# A nanobody against a conserved domain protein from Ruminococcus

A phenylalanine on a β-strand is the most distinctive residue of this site on a conserved domain protein from Ruminococcus. Its ring has an isoleucine and a proline for neighbors, with lysines and aspartates on the surrounding loops and helices. The binder was a 115-residue nanobody.

Target sequence, possibly one domain of the full protein: MKKRKFTLKTEFGAEKVKFAISEYLESFIPGGGLYLGLMSWDEDLGCWTSYCDVSTNLPETSFLHVPPENAIYIRDDKYWYPALKEILTDEKLAFPTNRKLSSGYCTYDEWILSDKLKEIAEEIE

Starting nanobody: QVQLQESGGGLVQPGGSLRLSCAASGSISSYEILGWYRQPPGKQREWVATIFRTGILSYADSVKGRFAISRDNAKNTVYLQMNDLKPEDTAVYYCNAYNLRDDSWGQGTQVTVSS

Here is the predicted structure of the unmutated complex.
């Protein structure tokens, strides 16, 4: 059985998480057709709930940068990002291209989702 | 499991060029990533360059603008063109092919940049 749950260790504690993915919600929007999120286990509700949206859609940059297939963009100043980056790389769930995009006052790192992540992530509508 | 064999290493003066080759025993077209890594003397192995299945290229900051990764799927070969070589590029260079079922590494080829 493939590993589907991970421990996200941030400065605010450890969370048991799993990935959620949604593909191709809108045509013709770069980065808008691929969503990646994290769910965490909610002890009080006894279920998985949304923890965060990992990816961000960046439609305003489409004429300056055409997103590669399976690309997502992660804002680099999120408190959970260092811990998530470690999981993505250690578990080979995504690969960084070392390209960055700017939108507004934020910087986003480009990642290519792996076949492994697509296999283990929970598909959502 | 694909077998990988690097070649093209050697001794070169600073500012010189070398082209490394990585010959595979079978098809490389289905691998998610093909890459080059290097291990400098007394240091840990470090990432150098990647070519993704889609043709996207990615480079470590230390080699951007000087190195170029490419592949020839018909010859099952990955290349690393290294230009403007510096003493800090001295290392054993390894090629890697990765997909969900296979994480294959070559034996390495020595590159030495010295005057």
């Amino acid at each position: 059985m493939k590993k589907r749950k991970f421990t996200l260790k941030t400065e605010f504690g450890a969370e048991k998480v799993k990935f959620a993915i949604s593909e191709y919600l809108e045509s013709f929007i770069p980065g808008g057709g691929l969503y990646l999120g994290l769910m965490s286990w909610d002890e009080d509700l006894g279920c998985w709930t949304s923890y965060c949206d990992v990816s961000t859609n960046l439609p305003e940059t489409s004429f300056l940068h055409v997103p590669p297939e399976n690309a997502i963009y992660i804002r680099d100043d999120k408190y959970w990002y260092p811990a998530l980056k470690e999981i993505l790389t250690d578990e080979k769930l995504a690969f960084p291209t070392n390209r960055k995009l700017s939108s507004g006052y934020c910087t986003y790192d480009e990642w290519i989702l792996s076949d492994k992540l697509k296999e283990i992530a929970e598909e959502i509508e | 499991q694909v077998q990988l064999q690097e070649s093209g290493g050697g001794l070169v003066q600073p500012g010189g060029s070398l082209r490394l080759s990585c010959a595979a025993s079978g098809s490389i077209s289905s691998y998610e990533i093909l890459g080059w890594y290097r291990q400098p003397p007394g240091k840990q192995r470090e990432w150098v360059a990647t070519i993704f299945r889609t043709g996207i290229l990615s480079y470590a900051d230390s080699v951007k603008g000087r190195f170029a990764i490419s592949r020839d799927n018909a010859k099952n070969t990955v290349y690393l063109q290294m230009n403007d070589l510096k003493p800090e590029d001295t290392a054993v260079y390894y090629c890697n092919a990765y997909n969900l079922r296979d994480d294959s590494w070559g034996q390495g080829t020595q590159v030495t940049v010295s005057s």

All structures and outcomes here were computed rather than measured, with each effect on binding judged from how a predictive model rated the interface. Residues are numbered sequentially along each chain, without an antibody numbering scheme.

The phenylalanine is target F95, and in the starting model the binder's I33 (CDR1), F52 (CDR2) and Y98 (CDR3) lay against it. At each step, a script made one or more substitutions in the parent, meaning the best design up to that point.

## CDR3 beside target K92

Step 1 was Y98K, replacing a CDR3 tyrosine that rested against target K92 and F95. The variant was predicted to underperform the parent by a wide margin, and the model could not place it on the target with confidence. An aromatic ring can cover both a phenylalanine and the hydrocarbon stem of a lysine. Lysine probably gave up that surface while bringing a positive charge close to target K92.

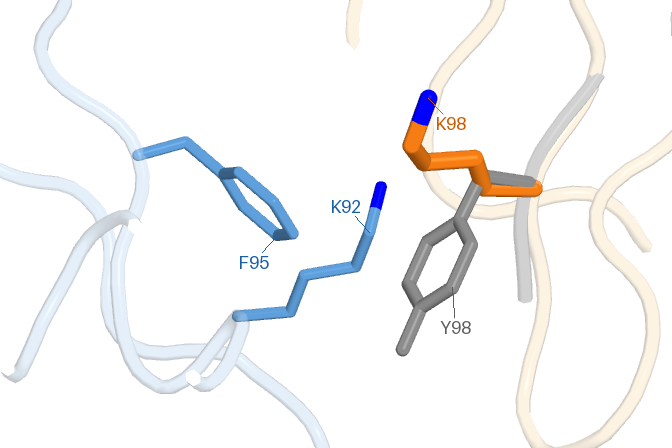
Y98K is overlaid on the parent's pose near target K92 and F95, with the old side chain gray, the new one orange and target residues blue. These views use one predicted model apiece and draw its polar contacts as dashes; a bond that most other predictions lack is treated as absent in the text.

Step 2, D103T, changed a CDR3 aspartate that only grazed target K92. Relative to the parent, the substitution seemed in the model to strongly disfavor complex formation, and no reliable pose emerged. So light a contact hardly explains the result. The aspartate may have mattered through its attraction to the lysine, which does not require close packing, or through the shape of CDR3.

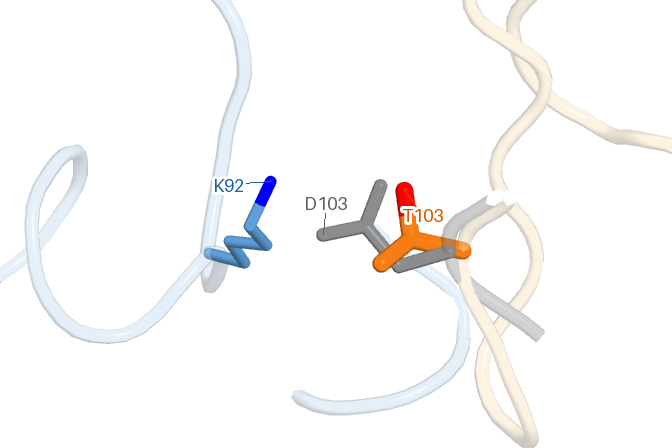
D103T is overlaid on the parent's pose beside target K92.

## The CDR2 strand and the flanking loops

Step 3 was S58D. This CDR2 serine sat against target T97 and hydrogen-bonded to its backbone. Predicted binding deteriorated sharply, leaving no dependable pose. Serine can donate a hydrogen bond in a tight space, whereas aspartate normally cannot donate one and is costly to strip of water. Either difference could have mattered this close to the target's main chain.

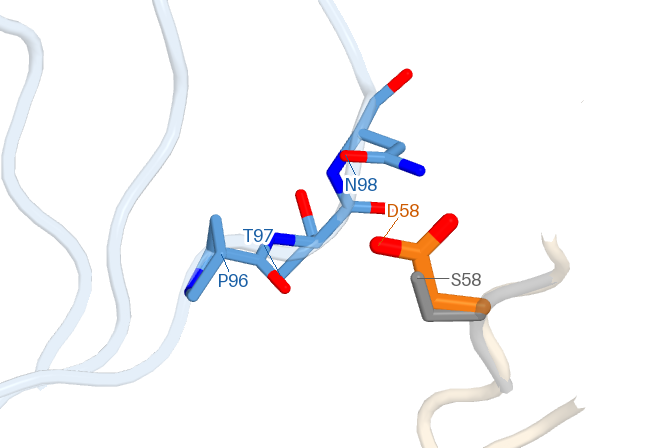
S58D is overlaid on the parent's pose near target P96, T97 and N98.

Step 4 combined E32S/S58R. Besides the serine at target T97, it changed a CDR1 glutamate that lay against target S114 and D115 and hydrogen-bonded to the D115 backbone, despite their like charges. This binder was predicted to fall far short of the parent, and its placement was uncertain. Shortening residue 32 may have broken its hydrogen bond, and arginine may have crowded position 58, but this step could not separate the two.

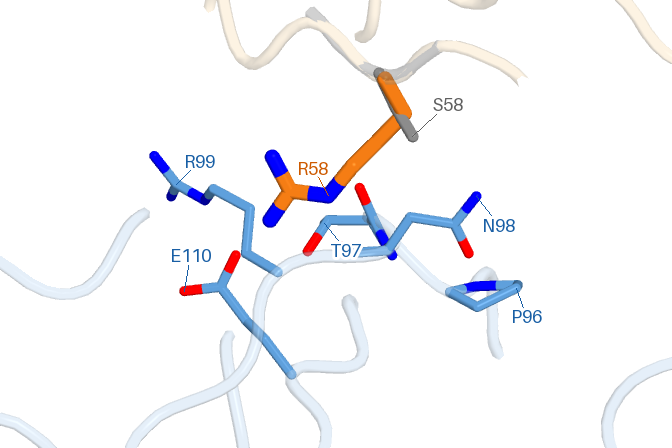
S58R, from the E32S/S58R variant, is overlaid on the parent's pose near target P96, T97, N98, R99 and E110.

Step 5 made two CDR3 substitutions, L100Y/D103E. The leucine had leaned on target K116, and the aspartate had brushed target K92. In the prediction, the pair weighed heavily against complex formation and yielded no trustworthy pose. Both side chains grew, so crowding is plausible. Keeping a negative charge at 103 was not enough here, although the tyrosine alone could have been responsible.

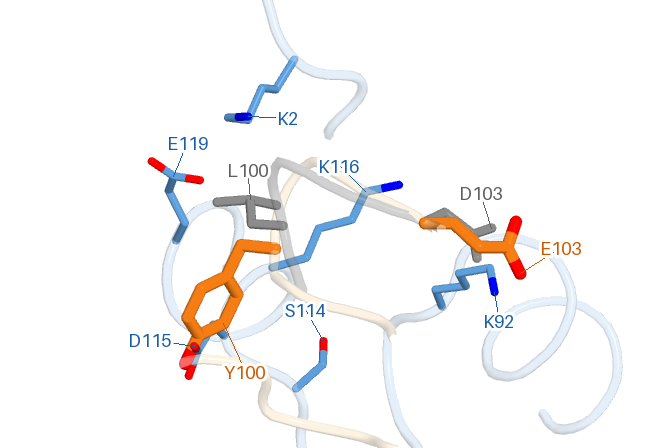
L100Y/D103E is overlaid on the parent's pose among target K2, K92, D115, K116 and E119.

Step 6 was Y59L/L100G. The backbone of Y59 in CDR2 had hydrogen-bonded to target N98, while L100 had rested on target K116. Predicted binding improved, and the variant became the parent.

Neither new residue did much directly: L59 had no stable contact, and G100 only skimmed target K2 and E119. The framework, however, became more involved. Binder Y37 hydrogen-bonded to the backbone of target T89 and lay against target K92, and binder W47 met target T89. Meanwhile, binder R53 lost its salt bridge to target D115, and binder S58 lost its hydrogen bond to target T97. Removing bulk from CDR3 may have let the framework settle closer, but neither substitution was tested alone, so the gain belonged to the pair.

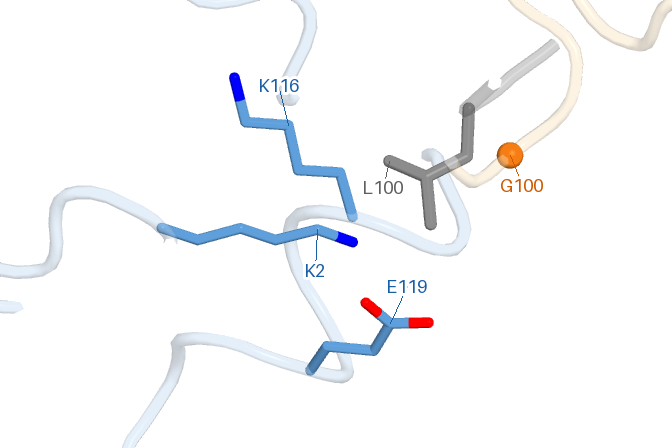
L100G, from the Y59L/L100G variant, is shown with target K2, K116 and E119.

Step 7, N99T, altered a CDR3 residue with no lasting contact to the target. The binder was predicted to perform about like the parent, which was retained. Threonine also stayed clear of the target. Elsewhere, binder Y98 gained a hydrogen bond to the target K92 backbone and binder R101 formed a salt bridge with target E119, while binder Y37 lost its hydrogen bond to target T89. These changes may simply have offset one another.

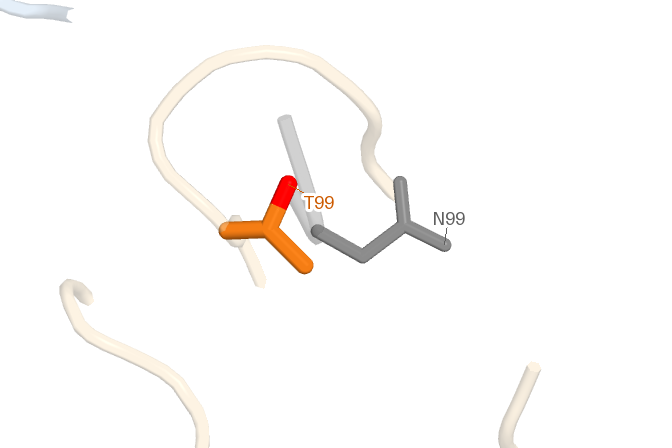
N99T is shown with no target residue close enough to be drawn.

## CDR1 and CDR2 around target F95

Step 8 was I56T, at a CDR2 isoleucine that lay against target P68 and T97. Relative to the parent, the substitution appeared to make the modelled complex much less favorable, and no convincing pose was found. Threonine keeps isoleucine's branching but is shorter and carries a hydroxyl. The position probably needed the reach and nonpolar surface of the original side chain.

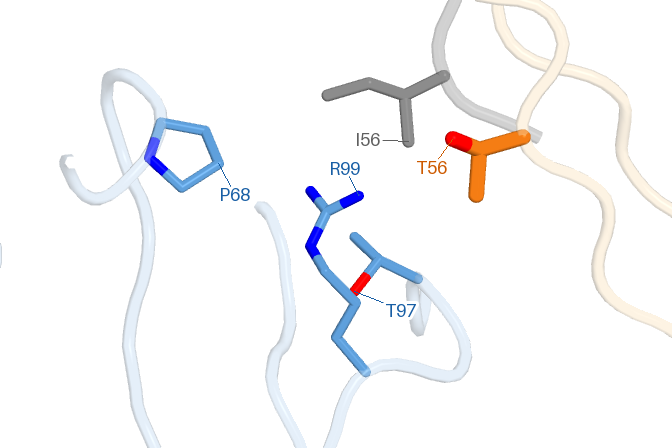
I56T is shown with target P68, T97 and R99.

Step 9 paired F52W/S58M in CDR2. F52 had nestled against target F95 and I112, and S58 by now touched target P96 and hydrogen-bonded to its backbone. Computed binding dropped steeply, with no well-defined pose. Tryptophan may have been too large for the phenylalanine's space, and methionine lacked the serine hydroxyl. Either could account for the result.

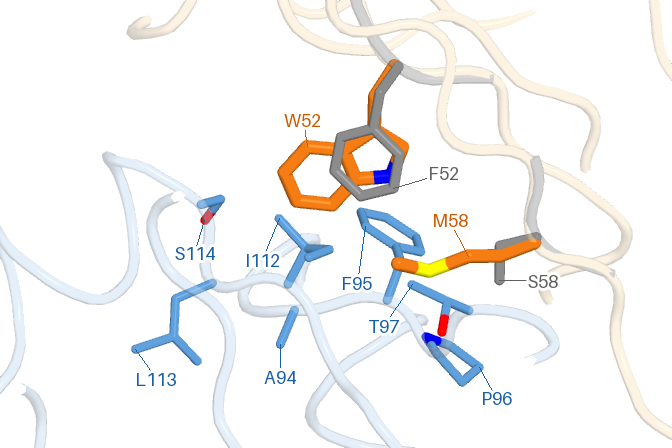
F52W/S58M is overlaid on the parent's pose near target F95, P96, T97 and I112.

Step 10, I33L, exchanged a CDR1 isoleucine touching target F95 for its isomer. The binder was predicted to outperform the parent and took its place. Leucine kept the contact with target F95 and also reached target K92, while framework K64 came to rest against target N98. Moving the branch one carbon farther from the backbone probably let the same amount of hydrocarbon fit both the ring and the lysine stem.

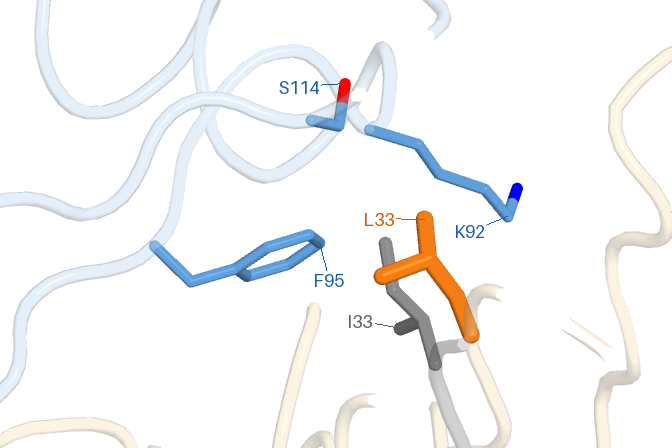
I33L is shown with target K92, F95 and S114.

Step 11, E32R, reversed the charge of the glutamate that lay on target S114 and D115 and bonded to the D115 backbone. By the model's estimate, this strongly disfavored complex formation. Arginine did form salt bridges with target D115 and E119, and binder N96 gained a contact with target K92. Yet the backbone hydrogen bond was gone, binder L33 and Y98 came away from target K92, and binder I56 left target I112, which it had touched in this parent. The exposed salt bridges apparently could not repay the lost fit, so a nearby like charge was a poor guide to what needed changing.

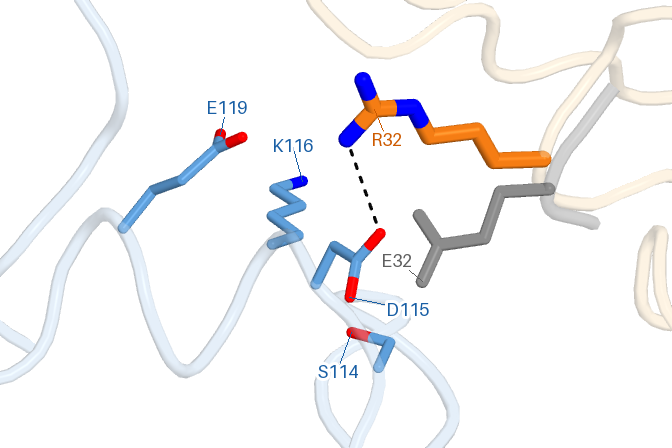
E32R is shown with target S114, D115, K116 and E119.

Step 12 was F52S, removing the ring that sat against target F95 and I112. Binding was expected to deteriorate greatly, and the model settled on no credible pose. A small polar residue probably left those hydrophobic side chains uncovered in the middle of the interface.

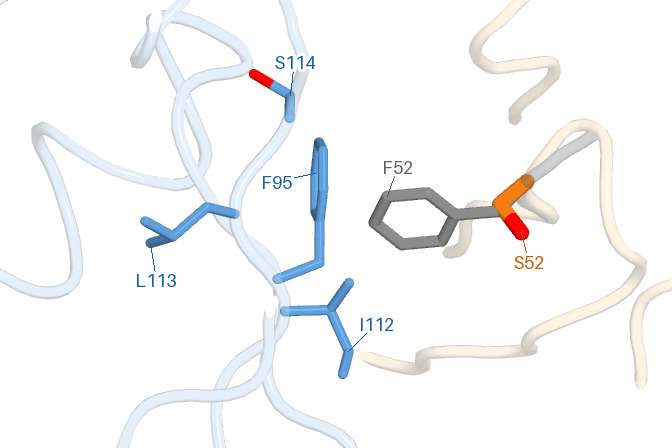
F52S is overlaid on the parent's pose near target F95, I112, L113 and S114.

Step 13, E32M, put an uncharged residue of similar length in place of the glutamate at target S114 and D115. The variant was predicted to perform far below the parent. It adopted a different pose, with methionine against target F95, I112 and S114. Neither arginine nor methionine can accept a hydrogen bond as a carboxylate does, which suggests that glutamate's bond to the target backbone helped hold the nanobody in position.

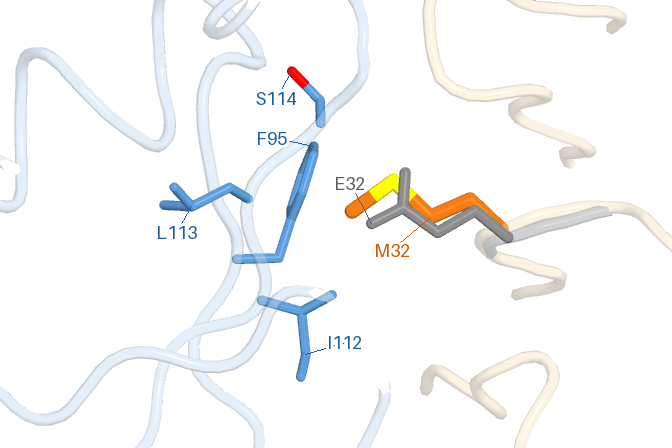
E32M is shown with target F95, I112, L113 and S114, with the parent laid onto the variant's pose.

## The margins of CDR3 and CDR2

Step 14 was N99S, at the CDR3 asparagine that had no persistent target contact. Relative to the parent, it seemed to strongly favor the computed complex, and the variant became the new parent. Serine made no stable contact either, and the only change noted was that binder D103 stopped packing against target K92. The contacts do not explain the gain. Since threonine had made little difference, the smaller, unbranched serine may have better suited the conformation of the loop.

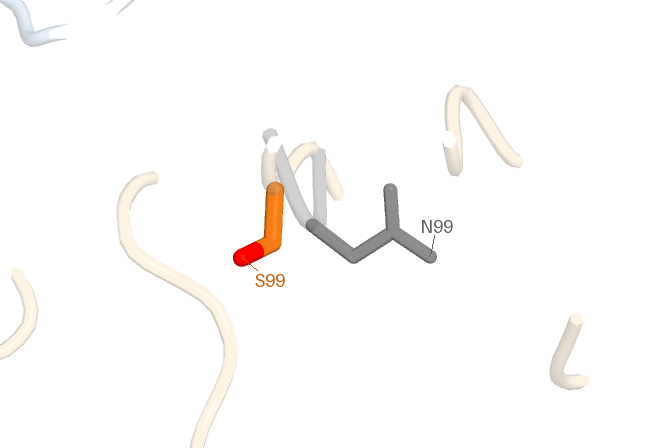
N99S is shown with no target residue near enough to appear.

Step 15 tested S58R alone, replacing the serine hydrogen-bonded to the target P96 backbone. Predicted binding worsened greatly. The nanobody took up another pose, in which arginine formed a salt bridge with target E15, outside the original site. Together with the aspartate result, this suggested that the position needed a small, neutral hydrogen-bonding group. Arginine might thus have sufficed to cause the loss in step 4, leaving the effect of E32S unknown.

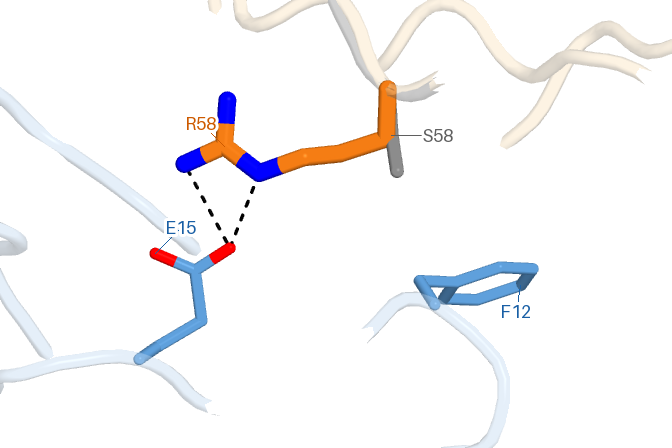
S58R is shown with target F12 and E15, with the parent laid onto the variant's pose.

Step 16, R101E, reversed the charge of a CDR3 arginine that made only glancing contact with target K2. The binder was predicted to roughly match the parent and was not carried forward. Glutamate had no regular partner on the target. The position probably faced mostly solvent, where either charge could be accommodated.

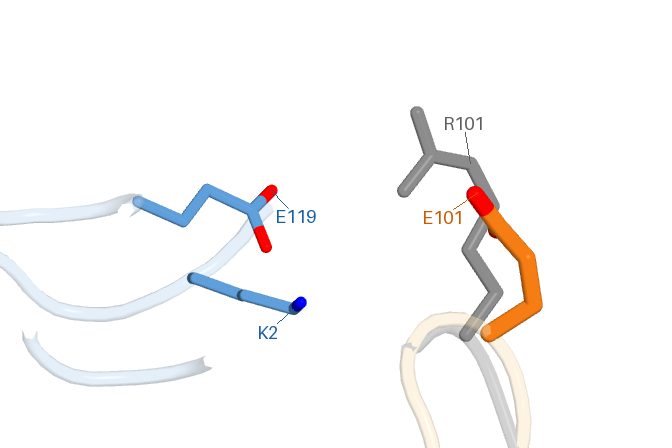
R101E is shown with target K2 and E119.

Step 17 was I56Y, at the CDR2 isoleucine resting on target I112. In the model, the substitution markedly disfavored complex formation. The pose shifted, tyrosine found no consistent contact, and framework D61 lost its salt bridge to target K85. With both threonine and tyrosine faring poorly, the position seemed to call for a medium-sized aliphatic side chain.

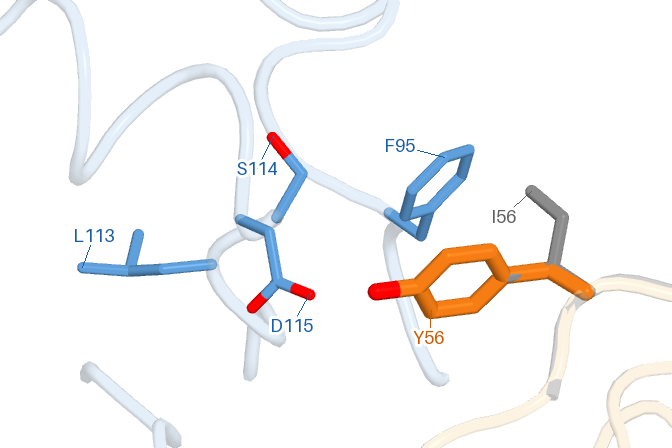
I56Y is shown with target F95, L113, S114 and D115, with the parent laid onto the variant's pose.

## The hydrophobic center

Step 18 combined L33N/F52V. Both original residues touched target F95, with L33 extending to target K92 and F52 to target I112. Binding was predicted to deteriorate substantially. The new residues still met target F95, but each lost its other partner. Their separate effects are unknown, though the pattern suggests that these side chains needed to span from the ring to its neighbors.

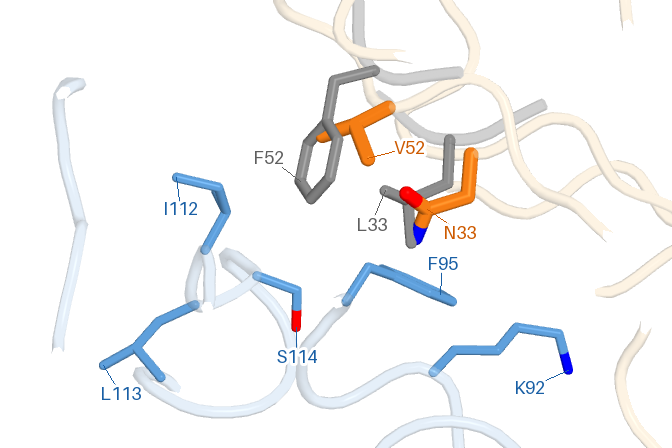
L33N/F52V is shown with target K92, F95, I112, L113 and S114.

## The whole interface

The best design was the one from step 14, carrying I33L/Y59L/N99S/L100G. It was predicted to bind far better than the starting nanobody, with a confidently modelled interface.

Final nanobody: QVQLQESGGGLVQPGGSLRLSCAASGSISSYELLGWYRQPPGKQREWVATIFRTGILSLADSVKGRFAISRDNAKNTVYLQMNDLKPEDTAVYYCNAYSGRDDSWGQGTQVTVSS

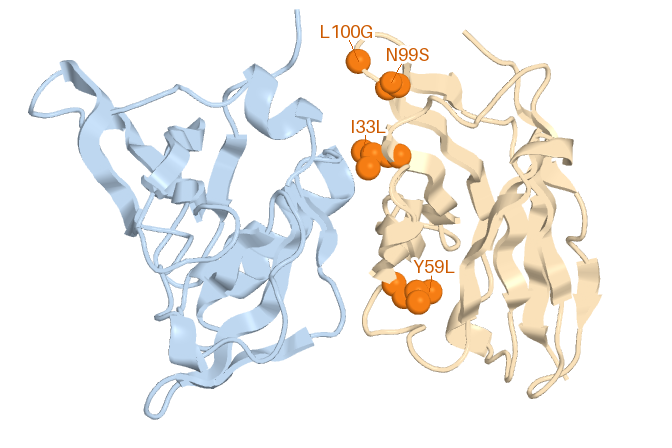
The final complex is shown with the target pale blue, the binder pale orange and the side chains that differ from the start as orange spheres.

## What this target wants from a binder

The predictions favored a close nonpolar fit over target F95 and I112: leucine at binder position 33, phenylalanine at 52 and isoleucine at 56, with W47 and T50 also covering target F95. Target K92 was a second focus. In the final model, binder L33, Y37, N96, Y98 and W105 surrounded it, and binder D103 formed a salt bridge with it. Tyrosine at 98 and aspartate at 103 were each favored over the replacement tested alone.

Around that center, the predictions favored hydrogen bonds to the target's backbone, from glutamate at binder position 32 to target D115 and from serine at 58 to target P96. The framework added bonds from Y37 to target T89, D61 to target K85 and K64 to target N98, none tested by substitution. In CDR3, small residues were preferred: serine at 99, and glycine at 100, whose backbone bonded to target K2, although glycine was only tested together with L59. Position 101 tolerated either charge.

The substitutions to avoid, on these predictions, were charged or bulky residues at 58, a small polar residue at 52, a polar or aromatic one at 56, and arginine or methionine at 32. New salt bridges did not compensate when the fit around target F95 and K92 was disturbed.